# Substitutions in a minibinder against a Neisseria MafI protein

The target was a MafI family immunity protein from Neisseria.

Target sequence: MKTLEKRMKALDKRIMKFGKSLEGRLDARLIESALDYIHYSERFLAFEILCTYIEDFDVRLTEQESREISFINKEFEIESTSD

Starting binder sequence: MNERMMEADARQPITRAAAEHAVDVMLDLVRILGGLRSPESRERLEALIGVQAYFVERSFPDLYEEFLRRLAAL

Structure prediction before any mutation:
């Protein structure tokens, strides 16, 4: 399905951009290692690892970043219910 | 056991090579887990490990046993 594939590719880009926005507040090596899972078709894992690091390192998020997390989580929930 | 673990990875590997990759991923996650301090962070990662472990055990029990041996050696 082309529409779903486009949506998931857009989601990958959002996760990548979100992860890169954490540079300076989270070790860049940790960001890179998490985002690398997207290259193995593990976008959910990549995002969950980033969120794990955000929590464990007490990374302070902007309001925009918090909304980005909520949006990405909703995208995963919608995908789950479509199955 | 089957139902609580199935969904997040419905597209999971069905080949032996993919299961070998999943074992490496699980060990990577265990190493990350060992460095986490927050109970919430640990719980989140444990859930991810559990999903991967379910698919490996179901598909390739010998690889699951190898994971357990490598895990015990950590």
């Amino acid at each position: 399905m082309k529409t779903l594939e486009k949506r998931m590719k857009a989601l990958d880009k959002r996760i990548m951009k979100f992860g890169k926005s954490l540079e300076g507040r989270l070790d860049a090596r940790l960001i890179e290692s998490a985002l690398d899972y997207i290259h193995y078709s593990e976008r959910f894992l990549a995002f969950e690892i980033l969120c794990t690091y955000i929590e464990d390192f007490d990374v302070r998020l902007t309001e925009q970043e918090s909304r980005e997390i909520s949006f990405i989580n909703k995208e995963f929930e919608i995908e789950s219910t479509s199955d | 056991m089957n139902e609580r673990m199935m969904e997040a990875d419905a597209r999971q590997p069905i080949t032996r090579a993919a299961a070998e990759h999943a074992v490496d991923v699980m060990l990577d996650l265990v190493r990350i887990l060992g460095g986490l301090r927050s109970p919430e962070s640990r719980e989140r990662l444990e859930a991810l490990i559990g999903v991967q472990a379910y698919f490996v055990e179901r598909s390739f029990p010998d690889l699951y046993e190898e994971f357990l041996r490598r895990l015990a050696a950590l």

All structures and outcomes here were computed by a prediction model, and none was measured.

## Step 1: L29K+G35Q+L36A

L29K+G35Q+L36A likely made the binder looser than its parent, the starting design. Neither could be placed reliably on the target, so no contacts could explain the difference. Removing leucines from helix 2 and the following loop may have cost useful nonpolar surface. The starting design remained the parent.

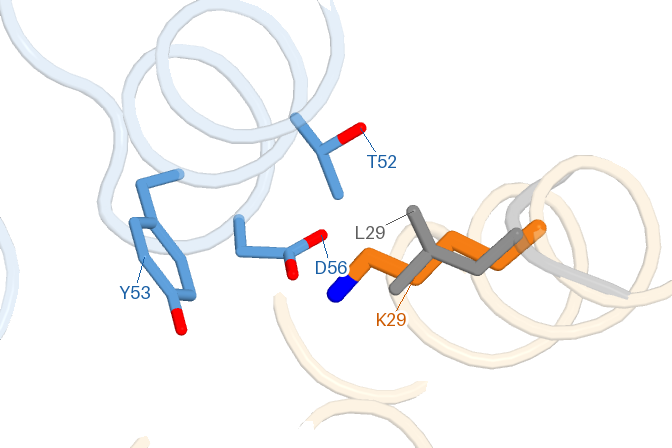
L29K near target T52, Y53 and D56 (blue), with the old binder laid onto the new pose, the old side chain gray and the new one orange. These views use one predicted model apiece and draw its polar contacts as dashes; the text goes by what most predictions agree on, which may be fewer bonds.

## Step 2: D9L+A18Q+L45I

Next to the parent, the D9L+A18Q+L45I variant was predicted to bind far better. The binder now took a well-defined position, with I45 in helix 3 resting against target T52. Binder L9 in helix 1 and Q18 in helix 2 made no consistent target contact. The branched isoleucine may have fitted well against the threonine, but its contribution could not be separated from the others. All three substitutions were carried forward.

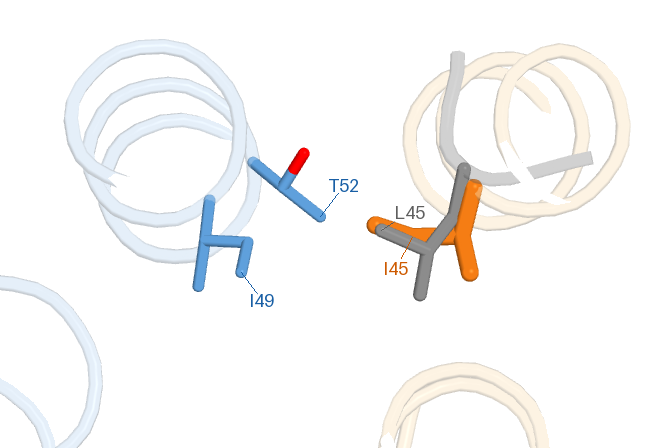
L45I with target I49 and T52.

## Step 3: I14Y+V25G

With I14Y+V25G, modelled binding went up sharply. In a binder loop, Y14 formed a hydrogen bond to target E42, where isoleucine had found no lasting partner. In helix 2, V25 had lain against target L45, whereas G25 only grazed target Y37.

The binder also shifted. Its Q18 now lay against target Y40 and hydrogen-bonded to that backbone, its H21 left target E42 to bond with D36, and its D28 lost a hydrogen bond to target Y37. Removing the valine side chain may have let helix 2 settle differently, although neither substitution was tried alone. This variant became the parent.

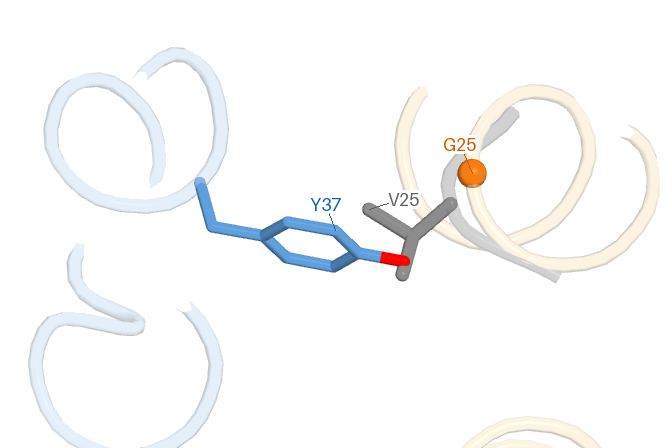
V25G beside target Y37, with the old binder laid onto the new pose.

## Step 4: G25M+R37E+S38R

Predicted affinity for the G25M+R37E+S38R variant fell steeply. M25 pressed against target Y37, E42 and L45, while binder Y14 and Q18 lost their hold on target E42 and Y40, suggesting that the added bulk displaced helix 2.

In the loop, E37 kept a backbone hydrogen bond to target D56 but lost the arginine's other contacts, including a salt bridge to target D58. R38 took over that bridge but gave up the serine's side-chain bond to target D56. A glutamate was probably also a poor match for this acidic patch. The parent was kept.

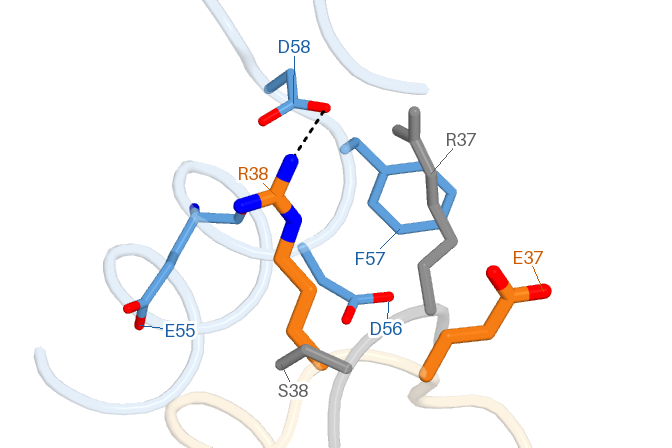
S38R and R37E with target E55, D56, F57 and D58.

## Step 5: G35Q

G35Q likely left the binder neither tighter nor looser than the parent. At the end of helix 2, glycine and glutamine alike only brushed target D56 and F57. The position apparently had room for a neutral side chain but gave it little to do. G35 was retained.

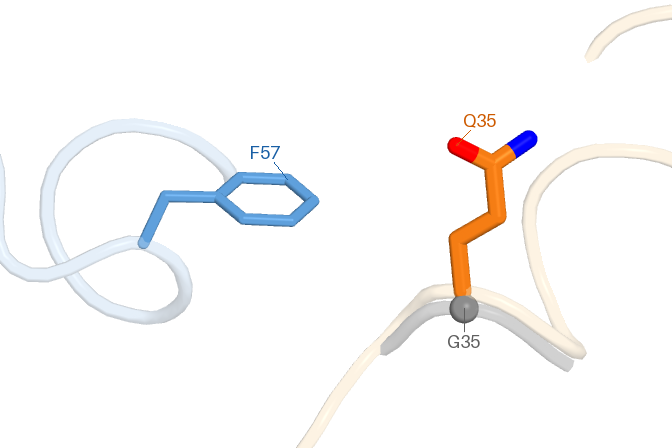
G35Q beside target F57.

## Step 6: Q18F+H21M+I32F

Compared with the parent, Q18F+H21M+I32F was expected to bind worse. These helix 2 substitutions removed the hydrogen bonds from Q18 to the backbone of target Y40 and from H21 to target D36, which nonpolar side chains could not replace. F32 kept contact with target L30 but traded Y53 for R29 and S33. Binder Y14 and R37 also lost their links to target E42 and D58. The missing polar contacts plausibly outweighed the gains, including a bond from the binder's G25 backbone to target Y37. The variant was dropped.

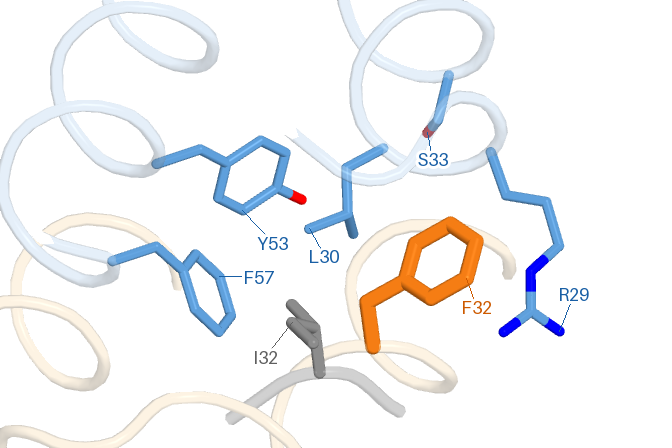
I32F among target R29, L30, S33, Y53 and F57.

## Step 7: E7S+L48V

With E7S+L48V, computed binding stayed put. Position 7 in helix 1 had no regular target partner before or after. In helix 3, V48 kept the leucine's contact with target L45 and added I49, while binder R44 gained a salt bridge to target E48. A smaller nonpolar side chain thus seemed acceptable, but the added contacts brought no net benefit, and the parent stood.

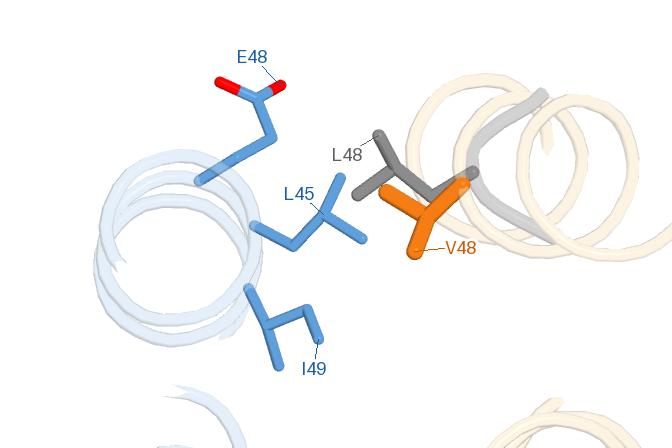
L48V with target L45, E48 and I49.

## Step 8: S41T+I45S

Predicted affinity dropped greatly for S41T+I45S, and the binder no longer had a reliable placement. In the parent's helix 3, S41 had hydrogen-bonded to target D56 and I45 had packed against target T52. Serine at 45 removed nonpolar bulk, while threonine at 41 kept a hydroxyl but added a methyl group that may have crowded it. Either could have been responsible, and neither was kept.

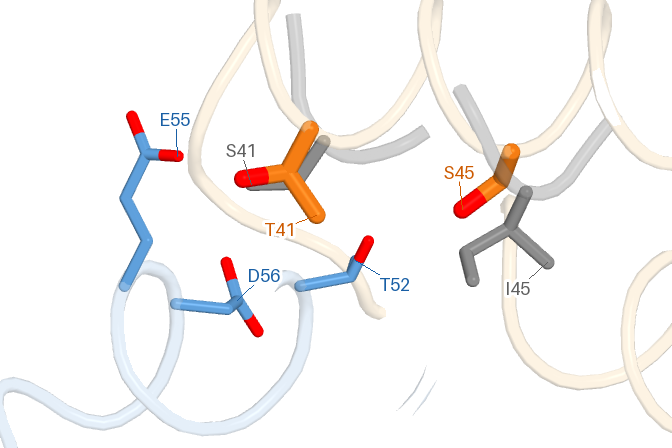
S41T and I45S with target T52, E55 and D56.

## Step 9: G25N+G35D

G25N+G35D likely made a much looser binder than the parent. N25 leaned more fully on target Y37 than glycine had, and D35 still only skimmed target D56 and F57, so the contacts did not explain the loss. Asparagine may have been too large for its site, or the new aspartate may have been repelled by target D56, a cost the neutral glutamine of step 5 would have escaped. Both glycines stayed.

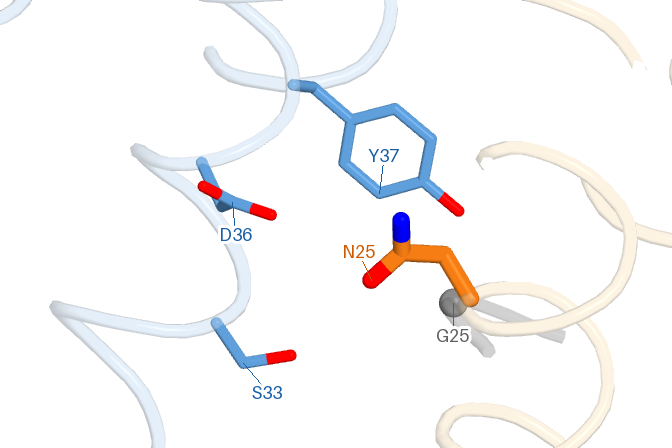
G25N with target S33, D36 and Y37.

## Step 10: Q12E+I32M+L48I

The Q12E+I32M+L48I variant was modelled to bind about as well as the parent. Binder loop position 12 remained without a steady partner. M32 held on to target L30 but lost Y53, while I48 extended its position's contacts from target L45 to E48 and I49. These changes may have been individually minor or may have cancelled out. The parent was unchanged.

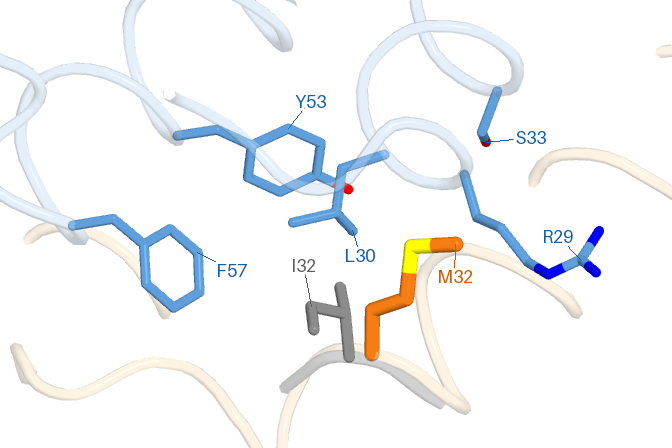
I32M among target R29, L30, S33, Y53 and F57.

## Step 11: E7L+L29F

With E7L+L29F, predicted binding went down. L7 did not engage the target, and F29 in helix 2 reached target Y37 as well as the leucine's partner, I49. Elsewhere, binder R11, Y14 and R37 lost polar links to target D83, E42 and the D56 backbone, respectively. The larger ring may have disturbed the fit, though an indirect effect of L7 could not be excluded. Neither substitution was carried forward.

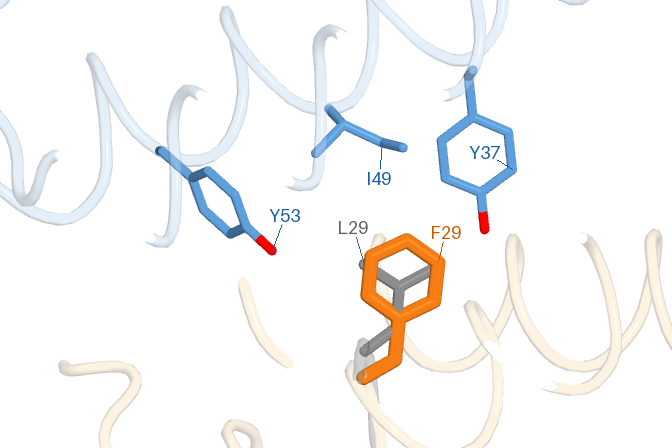
L29F with target Y37, I49 and Y53.

## Step 12: F55R

Predicted affinity for the F55R variant went up. The phenylalanine in helix 3 had made no persistent target contact, whereas the long, positively charged arginine formed a salt bridge with target E42. Binder M5 also gained packing against target F76, E79 and S80. The same polar links disappeared as in step 11, which suggested that they were replaceable. F55R was carried into the new parent.

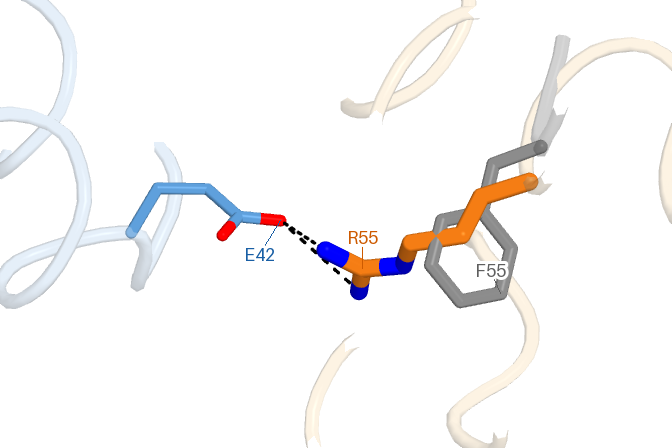
F55R beside target E42.

## Step 13: L48I

L48I likely made the binder neither tighter nor looser. Both isomers sat against target L45, E48 and I49. Together with steps 7 and 10, this suggested that the site accepted aliphatic side chains with little regard for their branching. L48 was retained.

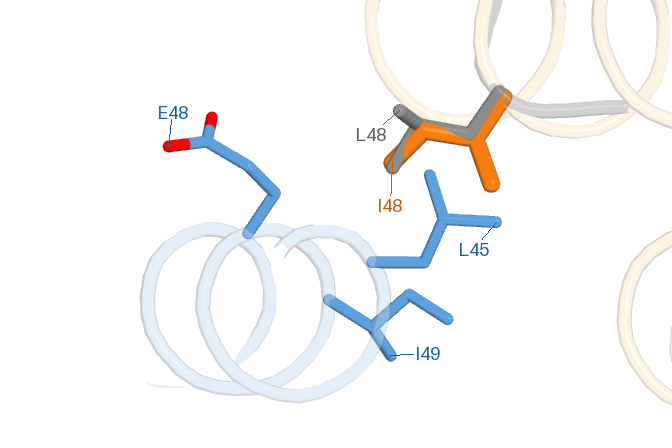
L48I with target L45, E48 and I49.

## Step 14: R4T

Next to the parent, R4T was predicted to bind about equally well. Threonine in helix 1 met target S80 just as arginine had, so this contact seemed to require neither length nor positive charge. The parent kept R4.

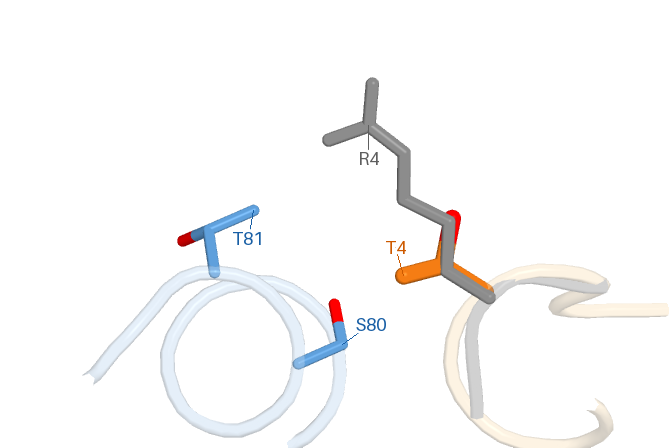
R4T with target S80 and T81.

## Step 15: M5K+I32T

With M5K+I32T, expected binding held roughly level. K5 kept contact with target F44 but exchanged the methionine's packing on F76, E79 and S80 for a salt bridge to E79. The smaller T32 scarcely reached target L30 and Y53, and binder R44 gained a hydrogen bond to target T52. New polar contacts may have offset the lost packing. The variant was not adopted.

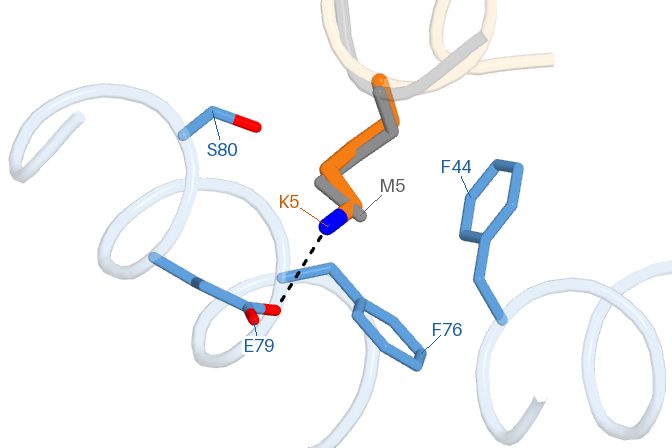
M5K with target F44, F76, E79 and S80.

## Step 16: H21R+S41F+R44K

Predicted affinity for H21R+S41F+R44K went down. R21 preserved the histidine's packing and formed a salt bridge with target D36. F41, however, spread over target T52, E55 and D56 without the serine's hydrogen bond to D56, and K44 lost the arginine's salt bridge to target E55. Binder S38 also lost its side-chain bond to target D56, and binder L36 left target Y53. Disruption around the start of helix 3 seemed the likelier cause, though no substitution was isolated. The parent stood.

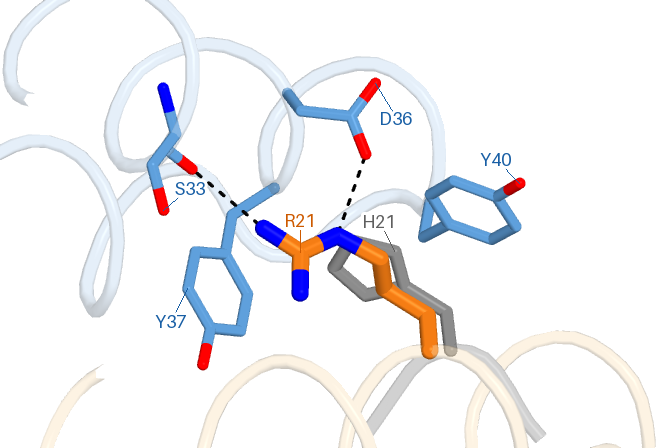
H21R with target S33, D36, Y37 and Y40.

## Step 17: L36H+R37L+E40D

L36H+R37L+E40D likely loosened binding relative to the parent. Binder L36 had nestled against target Y53, D56 and F57, whereas the more polar histidine found no stable contact. L37 still touched target D56 but lost the backbone hydrogen bond to it and the packing on F57. D40 no longer placed a negative charge close to target E55, but any relief apparently failed to repay the losses in the loop. The variant was dropped.

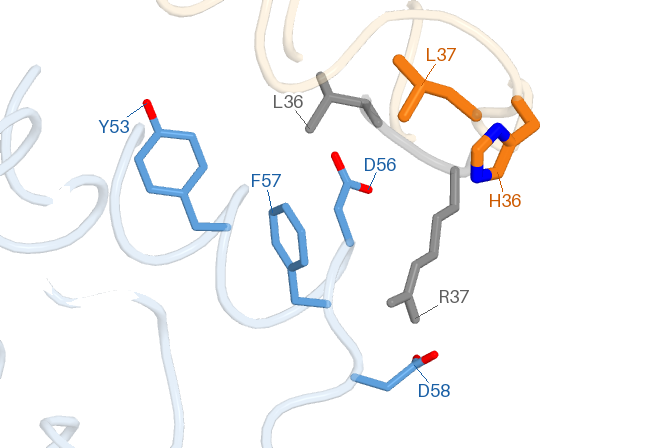
R37L and L36H with target Y53, D56, F57 and D58.

## The best-ranked design

The variant from step 12 ranked highest, with predicted binding far better than that of the start. It carried D9L+I14Y+A18Q+V25G+L45I+F55R.

Final binder sequence: MNERMMEALARQPYTRAQAEHAVDGMLDLVRILGGLRSPESRERIEALIGVQAYRVERSFPDLYEEFLRRLAAL

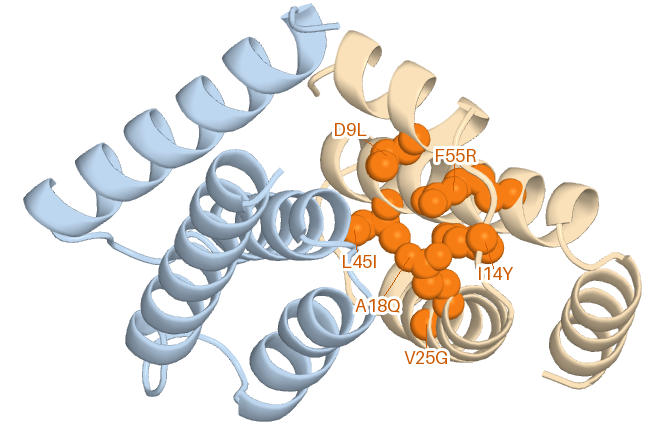
The whole final complex, with the target pale blue, the binder pale orange and the side chains that differ from the start as orange spheres.

## What this target wants from a binder

The predictions favored hydrogen-bond donors and positive charges facing the target's acidic residues. The clearest case was binder R55 opposite target E42, the only gain traced to a single substitution. Binder S38, S41 and the backbone of R37 held target D56, while binder R44 paired with target E55. Along helix 2, the favored polar residues H21 and Q18 bonded to target D36 and the Y40 backbone.

For packing, the predictions favored aliphatic side chains: binder L29 on target I49, I32 on target L30 and Y53, L36 on target Y53 and F57, I45 on target T52, and L48 on target L45 and I49. Binder M5, M6 and L9 covered target F44, and glycine was preferred at binder position 25. Positions 4 and 48 tolerated the alternatives tried.

The predictions disfavored variants with larger side chains at binder positions 25 or 41, phenylalanine at 29, nonpolar residues at 18 and 21, polar residues at 36 or 45, or acidic residues at 35 or 37, near target D56. Each of these cautions came from combined substitutions, so the share of any one position remained uncertain.